Learning what a binder needs against a NUDIX hydrolase

The target is a NUDIX hydrolase from Desulfonatronospira, and the binder is a 66-residue miniprotein.

Target sequence: MLSTTTSRNILEVVDGKNRPLGVFPESQVHFHGLHHRSVAVALYDRQGLIYLQKRTESEPPYCGRWDLPASGHVLAGEAVQEAASRELRERTGLRLAGFRLVSLVDGRRETNYEFVYVFNAGRIRKLRVLSLKKNRDGLLLDSRELSMLIQENPETVTPWLVYLWRLGLFFR

Starting binder sequence: MSTKELYKRMLVIFIWSYGDGIISKETLFKKYKRAKKYLSKEEIEELFKENLKDYKEVLKELEKMD

Computed backbone of the complex, before any changes:
């Protein structure tokens, strides 16, 4: 018996002003280019360095690129804070809540028609376990280092990290 | 942080990206050339040794490109 891996997520579709229209399977949302919602979560260490995590083979697309520790779709029936907490837990194991909303980025072609809720998860005391592993899966950067990484070789990071960085949404 | 420390940290990240197949050897060469302005040959070799399998062959190739 063969198994195929496809997304079975149901997303809430919104109009161009982020007003709810209905729910649709994720594949149809993407196929038709429909507006929907996502979260992106920035996480910092005690010194205010931003934490990035390398995407694994189980996290296509852009395997091997540096990414925010949480990014992904808001599911139908899910609050944006719930989505942010869920994505962070799934990728890092951190169980945090009460994220501060930095910005709501309008859904445009550049965001794949996602209205992106950008959160700051705060400064975490014990983040070094995630970032200093010998297998190079985590990275802590100050603002100058992040800027250099993105400006010189954006192919080493995810496109949405580049986009949100250009909007000035980190280190806030 | 000093310019030297910044380029040292950046070189390490790009060595990793090369080893992971994300950037080309030509891109790594550009980072290597810049690093030579701020780091000694010994410092650069140690960074490659600590961060890349088969580093000697890669360094030989980069030196030939220089």
């Amino acid at each position: 018996m063969l198994s195929t891996t496809t997304s079975r997520n149901i997303l809430e579709v919104v109009d161009g002003k982020n007003r709810p229209l209905g729910v649709f399977p994720e594949s149809q949302v993407h196929f038709h280019g429909l507006h929907h919602r996502s979260v992106a979560v920035a996480l910092y260490d005690r010194q205010g360095l931003i934490y990035l995590q390398k995407r694994t083979e189980s996290e296509p697309p852009y395997c091997g690129r540096w990414d925010l520790p949480a990014s992904g779709h808001v599911l139908a029936g899910e609050a944006v804070q719930e989505a942010a907490s869920r994505e962070l837990r799934e990728r890092t194991g951190l169980r945090l809540a009460g994220f501060r909303l930095v910005s709501l980025v309008d859904g445009r072609r550049e965001t794949n028609y996602e209205f992106v809720y950008v959160f700051n998860a705060g400064r975490i005391r014990k983040l070094r376990v995630l970032s200093l592993k010998k297998n190079r899966d985590g990275l802590l950067l100050d603002s100058r280092e992040l800027s250099m990484l993105i400006q010189e070789n954006p192919e080493t990071v995810t496109p949405w990290l580049v986009y949100l960085w250009r909007l000035g949404l980190f280190f806030r | 942080m000093s310019t030297k420390e910044l380029y040292k940290r950046m070189l390490v990240i790009f060595i990793w990206s090369y080893g992971d197949g994300i950037i080309s050897k030509e891109t790594l060469f550009k980072k290597y050339k810049r690093a030579k302005k701020y780091l000694s040959k010994e410092e650069i070799e140690e960074l490659f040794k600590e961060n890349l399998k088969d580093y000697k062959e890669v360094l030989k190739e980069l030196e030939k490109m220089d």

Every structure and every binding outcome below comes from computation; nothing here was measured at the bench.

Problem: The working design is, for now, the starting binder. Met10 sits in its first helix. What happens if this flexible, nonpolar side chain becomes a bulkier aromatic one with a hydroxyl group, by the edit M10Y?

Solution: A large predicted loss, so the working design stays as it is. Met10 rests against the target's Glu145 and Met148. With Tyr10, the model no longer settles on a trustworthy placement, so no new contacts can be read. Tyrosine is larger and stiffer than methionine, and perhaps the surroundings, as they stand, do not accommodate it.

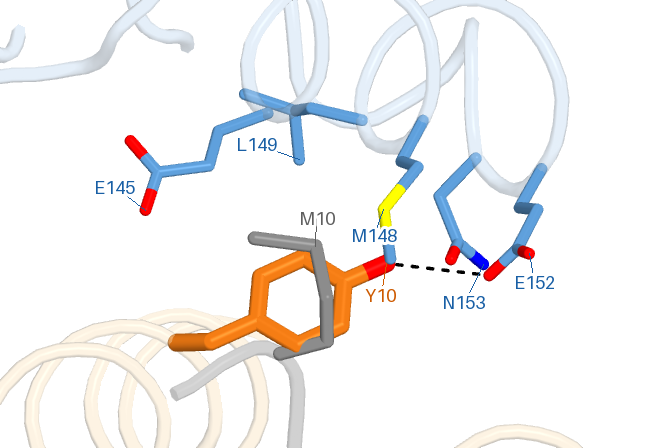
Close-up of M10Y near the target's Glu145, Met148, Leu149, Glu152 and Asn153, with the old side chain gray, the new one orange and the target's residues blue. The close-ups each come from a single predicted structure, whose polar contacts are dashed; the description keeps to bonds found in a majority of the models.

Problem: Suppose M10Y is made together with a second edit, K31Q, in helix 2. Lysine carries a positive charge; glutamine is polar but neutral. Does the pair fare differently from M10Y alone?

Solution: The modelled interaction again gets much weaker, and neither edit is kept. Lys31 forms a salt bridge with the target's Glu152 and a hydrogen bond to Asn153. The variant has no reliable pose, so the fate of those contacts is unknown. Glutamine cannot replace the salt bridge, which may add to the trouble, but the pair doesn't separate the two effects.

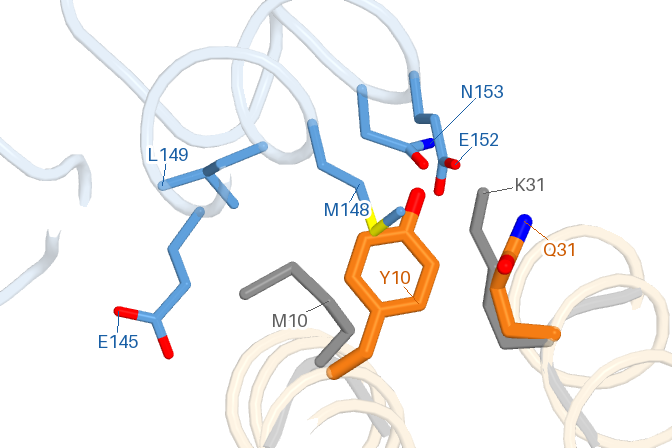
Close-up of M10Y and K31Q, laid onto the earlier design's pose, near the target's Glu145, Met148, Leu149, Glu152 and Asn153.

Problem: Arg34 is also in helix 2. What if its positive charge is turned into a negative one, with R34E?

Solution: A large loss is predicted, and the edit is dropped. Arg34 makes a salt bridge with the target's Glu152. Glu34 would bring like charge toward like charge, and repulsion is a reasonable inference for the loss. The model gives no dependable pose in which to check it.

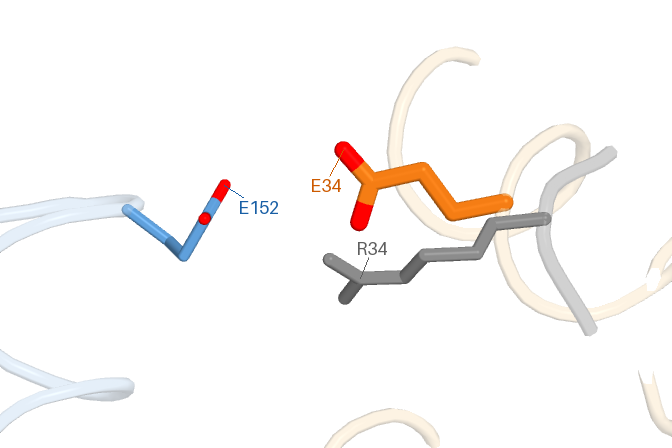
Close-up of R34E near the target's Glu152.

Problem: Ile22 lies in the loop after helix 1. Valine is the same kind of side chain, one carbon smaller. What does I22V do?

Solution: The modelled interaction gets stronger, and V22 joins the working design. Ile22 touches the target's Gly64, Glu155 and Thr156; Val22 keeps Gly64 and Thr156 but gives up Glu155. A possible reading is that a nonpolar side chain loses little by leaving a charged one, and the smaller residue may simply fit better here.

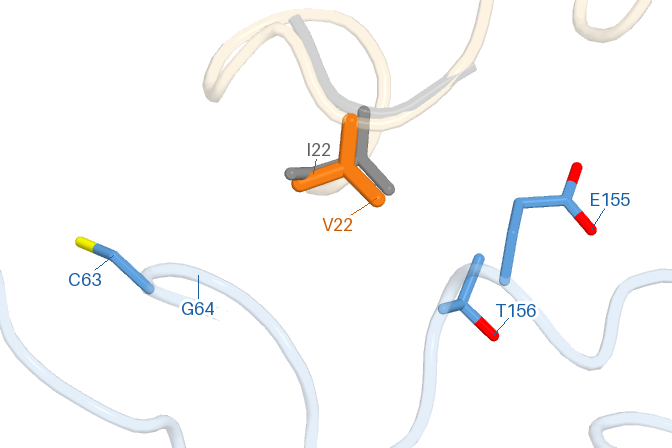
Close-up of I22V near the target's Cys63, Gly64, Glu155 and Thr156.

Problem: Back in helix 1, Arg9 is long and positively charged. Could an aromatic, uncharged side chain serve in its place, as in R9F?

Solution: No: the predicted loss is large, and Arg9 remains. Its side chain hydrogen-bonds to the backbone of the target's Leu140 and forms a salt bridge with Glu145. Phenylalanine can do neither, which probably accounts for much of the damage. The model finds no settled arrangement for the variant.

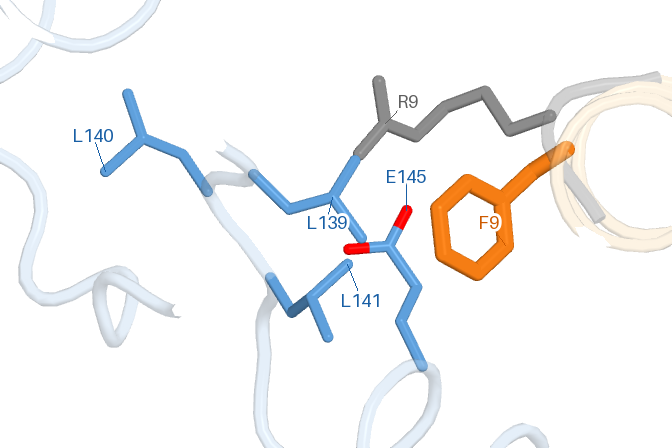
Close-up of R9F near the target's Leu139, Leu140, Leu141 and Glu145.

Problem: Two nonpolar positions in helix 1 now change together. I13L swaps one branched side chain for another of equal size, and W16M replaces a broad aromatic ring system with a slim, flexible chain. Does the surface care?

Solution: It seems to, since the modelled interaction becomes far weaker and both edits are discarded. Ile13 touches the target's Leu139, while Trp16 lies against Trp66 and Arg136. No confident placement emerges for the variant. Losing the aromatic surface of Trp16 may matter, but the edits came together, so the blame can't be assigned.

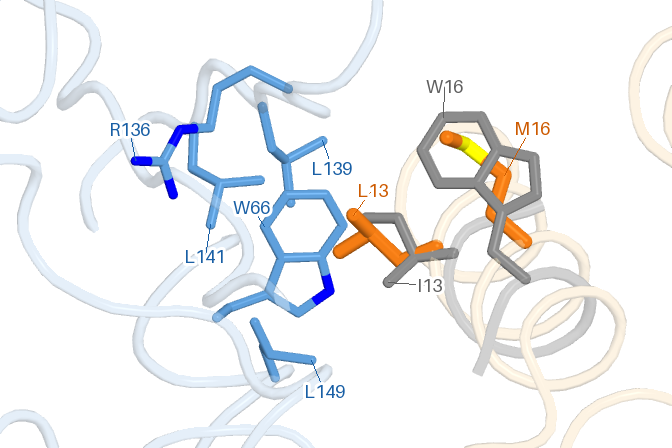
Close-up of I13L and W16M near the target's Trp66, Arg136, Leu139, Leu141 and Leu149.

Problem: Thr27, at the start of the binder's second helix, comes close to the target's Asn153 and Glu155 without a firm contact. Would the longer, polar asparagine of T27N make better use of the place?

Solution: The prediction is a large loss, and Thr27 stays. Yet Asn27 does gain hydrogen bonds to both Asn153 and Glu155. The only listed cost is elsewhere, where the binder's Phe14 loses touch with Thr156. These contacts do not explain so large a drop; what they show is that new hydrogen bonds don't guarantee a better design.

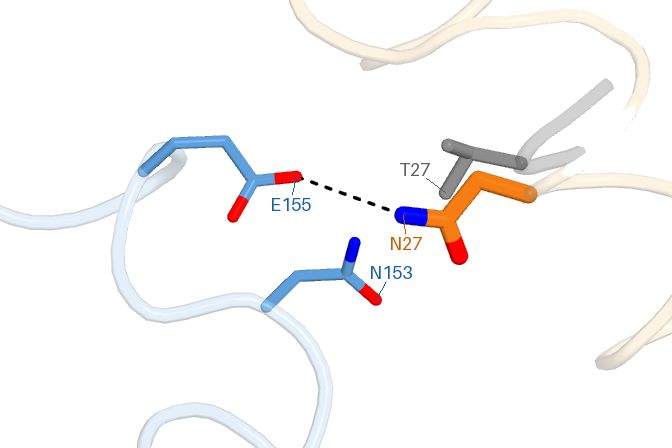
Close-up of T27N near the target's Asn153 and Glu155.

Problem: Consider S17D in helix 1, which adds a negative charge, along with K31S in helix 2, which removes a positive one. What is the net effect?

Solution: Much weaker modelled binding, so the working design is unchanged. Asp17 gains a salt bridge with the target's Lys54 and touches Thr156, where Ser17 only grazed it. Ser31 holds nothing steadily, so the links from Lys31 to Glu152 and Asn153 are gone. Around them, Ile13 reaches Trp66, Asp20 pairs with Arg136 and Thr27 hydrogen-bonds to Glu155, but Trp16 leaves Trp66. That lost aromatic contact may weigh heavily, though the two edits can't be told apart.

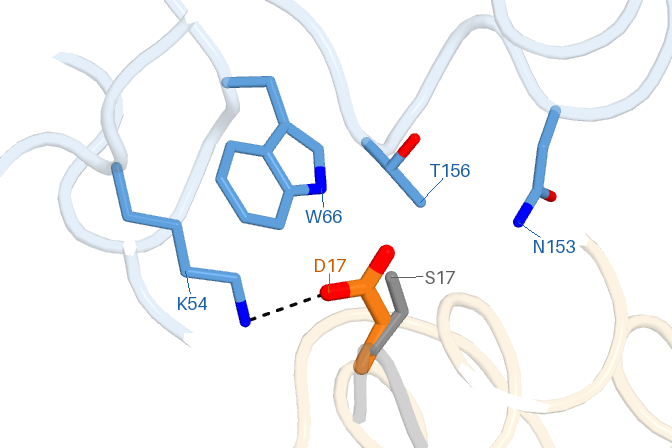
Close-up of S17D near the target's Lys54, Trp66, Asn153 and Thr156.

Problem: Phe14 is another helix 1 residue. If its aromatic ring gives way to the smaller, still nonpolar leucine, as in F14L, is the interface poorer or richer?

Solution: A predicted gain, and L14 is carried forward, even though the contacts are fewer. Phe14 touches the target's Leu149, Asn153 and Thr156; Leu14 keeps only Asn153, and Val22 also lets go of Thr156. The contact list therefore doesn't explain the improvement. Relief of crowding by a smaller side chain is one possibility.

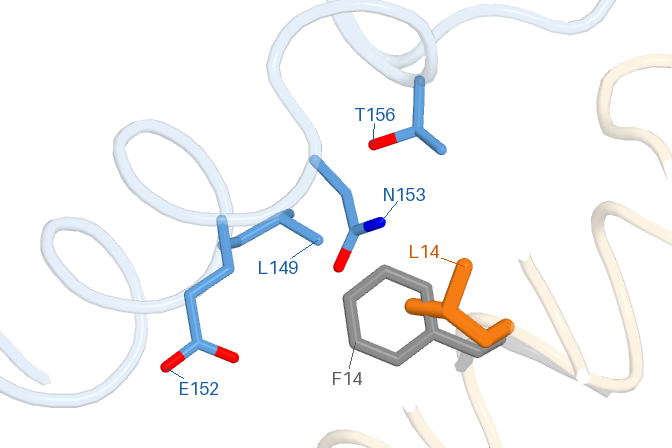
Close-up of F14L near the target's Leu149, Glu152, Asn153 and Thr156.

Problem: Asn51, in helix 3, sits at the edge of the interface, only just reaching the target's Arg136. What does a large aromatic side chain do there, with N51Y?

Solution: The modelled interaction gets much weaker, and Asn51 is retained. Tyr51 makes no lasting contact with the target, so its added bulk earns nothing visible. Since Asn51 itself contributes so little here, the contacts leave the size of the loss unexplained.

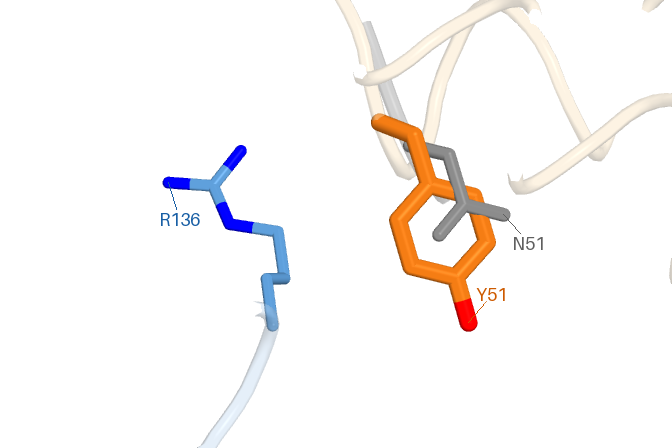
Close-up of N51Y near the target's Arg136.

Problem: Both positive residues of helix 2 that face the target's Glu152 are altered at once: K31E reverses a charge, and R34G removes a side chain altogether. How much do those salt bridges matter?

Solution: Less than one might expect: the variant is predicted to bind about as well as the working design, which is left as it was. Glu31 keeps a hydrogen bond to Asn153, but both salt bridges with Glu152 disappear, and Gly34 touches nothing steadily. The surviving hydrogen bond may help to hold things level, though with two edits one could also be masking the other.

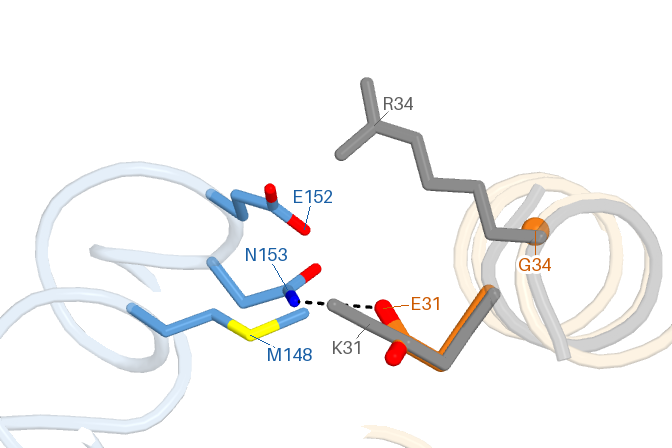
Close-up of K31E and R34G near the target's Met148, Glu152 and Asn153.

Problem: The working design now carries Val22 and Leu14. Does M10Y with K31Q, tried earlier on the starting binder, behave the same way in this setting?

Solution: It does not. This time there is a predicted gain, and both edits enter the working design. Met10 touches Glu145, Met148 and Leu149; Tyr10 keeps Met148 and Leu149, leaves Glu145 and adds a hydrogen bond to Asn153. Gln31 has no steady contact, so Lys31's salt bridge and hydrogen bond are lost, while Val22 regains Thr156. Tyrosine's mix of aromatic ring and hydroxyl suits this mixed patch, a likely but unisolated source of the gain.

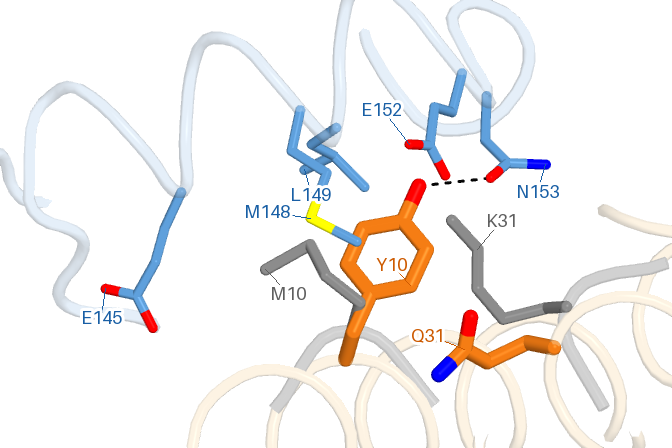
Close-up of M10Y and K31Q near the target's Glu145, Met148, Leu149, Glu152 and Asn153.

Problem: Leu6 lies near the start of helix 1. What is its side chain worth, if L6G takes it away?

Solution: A plain predicted loss follows, and Leu6 stays. It touches the target's Arg144 and Met148, and Gly6 touches neither firmly. Other contacts go too: Met1 with Glu145, Tyr7 with Met148 and Val22 with Thr156. Glycine has no side chain to cover the nonpolar Met148, and it also loosens helices, so the neighbours may shift as well.

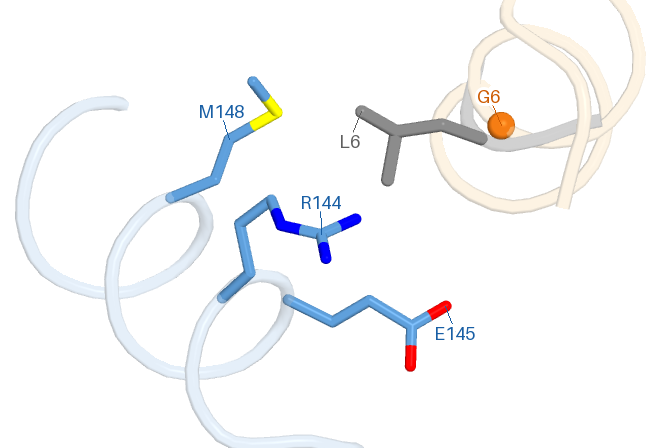
Close-up of L6G near the target's Arg144, Glu145 and Met148.

Problem: Met1, at the very start of the binder, lies against the target's acidic Glu145. Would a positive charge be an improvement, as in M1R?

Solution: The modelled interaction gets weaker, and Met1 is kept. Arg1 does form the salt bridge with Glu145 that its charge suggests. The listed contacts give no reason for the loss, but Arg9 already pairs with the same glutamate, so a second positive charge may add little.

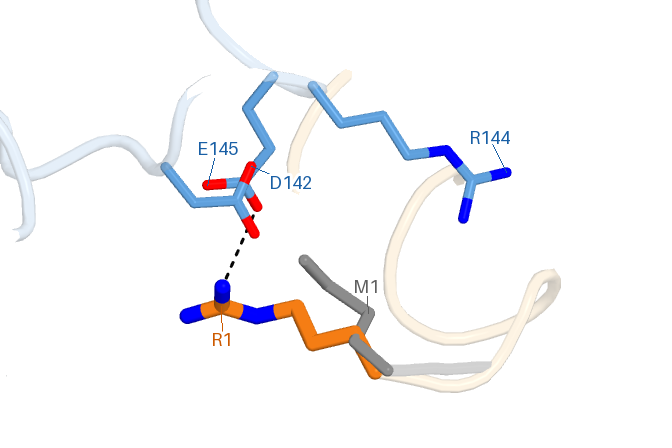
Close-up of M1R near the target's Asp142, Arg144 and Glu145.

Problem: Leu14 replaced a phenylalanine. Now that Tyr10 and Gln31 are in place, what if the phenylalanine returns, by L14F?

Solution: A large predicted loss, so Leu14 remains. Leu14 touches the target's Asn153; for Phe14 the model offers no pose worth trusting. This fits the idea that the larger ring crowds the region, perhaps more so beside Tyr10, and it may be why M10Y and K31Q failed to help while Phe14 was present.

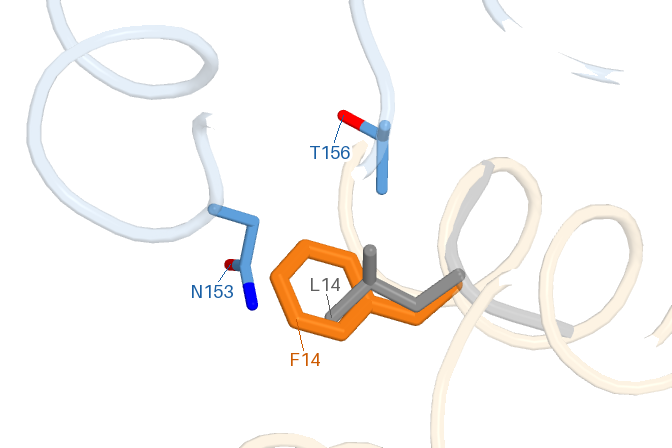
Close-up of L14F, laid onto the earlier design's pose, near the target's Asn153 and Thr156.

Problem: How much does the side chain of Tyr10 contribute by itself? Y10A trims it to a single methyl group.

Solution: A great deal, by this prediction: the loss is large, and Tyr10 is kept. Its contacts with Met148 and Leu149 and its hydrogen bond to Asn153 shrink to a faint touch on Met148. Gln31 picks up a hydrogen bond to Asn153 and Arg34 lies against Glu152, but Val22 loses Thr156. Alanine is probably too small to fill the space, and the new contacts don't compensate.

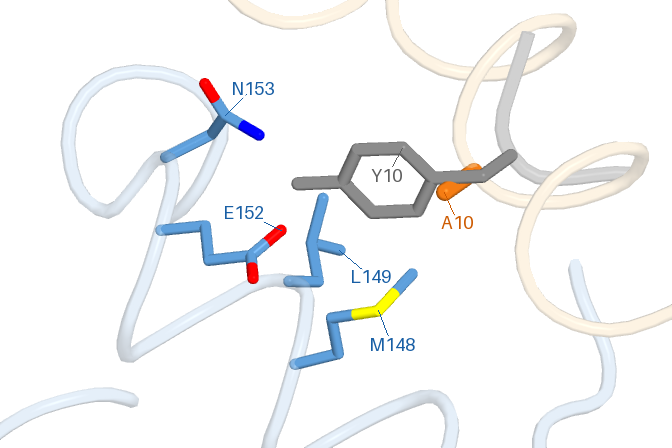
Close-up of Y10A near the target's Met148, Leu149, Glu152 and Asn153.

Problem: Two nonpolar loop residues become polar. V22T keeps nearly the same size, and L52Q changes a residue that only skims the target's Arg136. Is shape enough?

Solution: The modelled interaction gets far weaker, and neither edit is adopted. Thr22 holds on to Thr156 but loses Gly64, and Gln52 has no steady contact. Val22's nonpolar character may be what counts, although L52Q could share the blame.

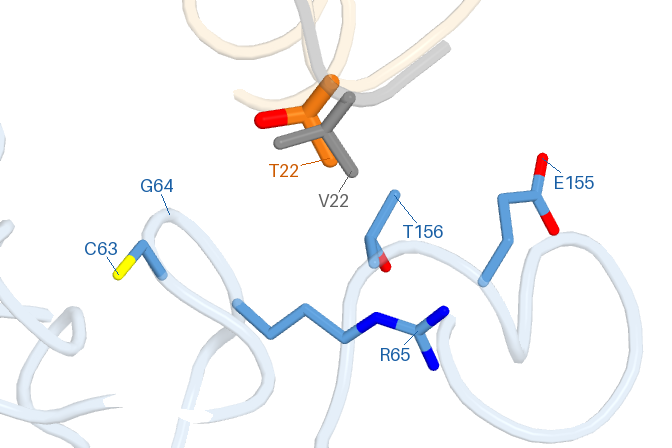
Close-up of V22T near the target's Cys63, Gly64, Arg65, Glu155 and Thr156.

Problem: Helix 1 takes two more polar changes: I13T, where Ile13 meets the target's Leu139, and S17D, where Ser17 passes close to Trp66 and Thr156. Can this face become more polar?

Solution: Apparently not in this combination: a large loss is predicted, and the working design stands. No reliable pose remains from which to read contacts. Threonine is a poorer match than isoleucine for a nonpolar leucine, a plausible part of the cause, but S17D was changed alongside it.

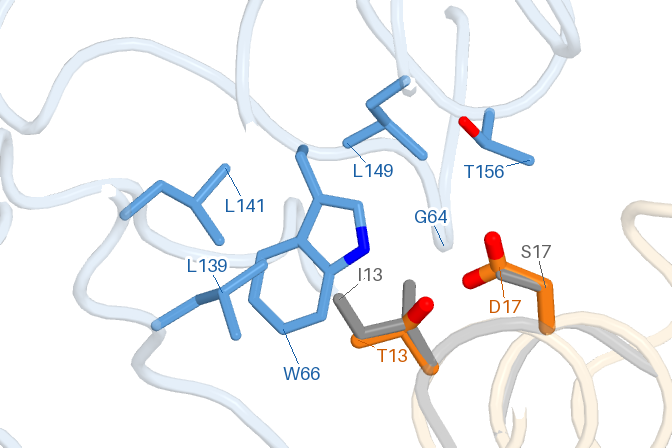
Close-up of I13T and S17D, laid onto the earlier design's pose, near the target's Gly64, Trp66, Leu139, Leu141, Leu149 and Thr156.

The best design overall is therefore the one carrying M10Y, F14L, I22V and K31Q, with a large predicted gain over the starting binder.

Final binder sequence: MSTKELYKRYLVILIWSYGDGVISKETLFKQYKRAKKYLSKEEIEELFKENLKDYKEVLKELEKMD

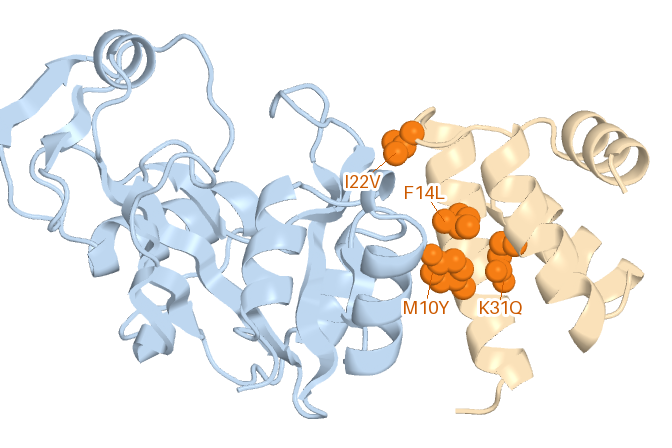
The whole final complex, with the target pale blue, the binder pale orange and the side chains that differ from the start shown as orange spheres.

What does this target want from a binder? The predictions favor a first helix that carries most of the interface. Position 6 needs a nonpolar side chain such as leucine against Arg144 and Met148. Position 9 needs arginine, for Glu145 and the backbone of Leu140. Position 10 favors tyrosine, which meets Met148, Leu149 and Asn153, but only with suitable neighbours: it did well beside Leu14 and Val22, not beside Phe14 and Ile22. Position 14 favors leucine over phenylalanine, and position 22 a small nonpolar residue such as valine. Isoleucine at 13 and tryptophan at 16 are best kept, though they were changed only in company.

In helix 2, avoid a negative charge at position 34, facing Glu152. The salt bridges there look less essential than they first appear, since losing both left the prediction about level. Position 31 tolerates change in some settings. Be wary, too, of adding polar or charged contacts for their own sake: T27N and M1R each gained one and still lost ground, as did the pair containing S17D. Bulk at position 51 is also disfavored, for reasons the contacts don't reveal. The broader lesson is to judge an edit by how it suits its neighbours, not by counting contacts, and to retest a failed edit once those neighbours have changed.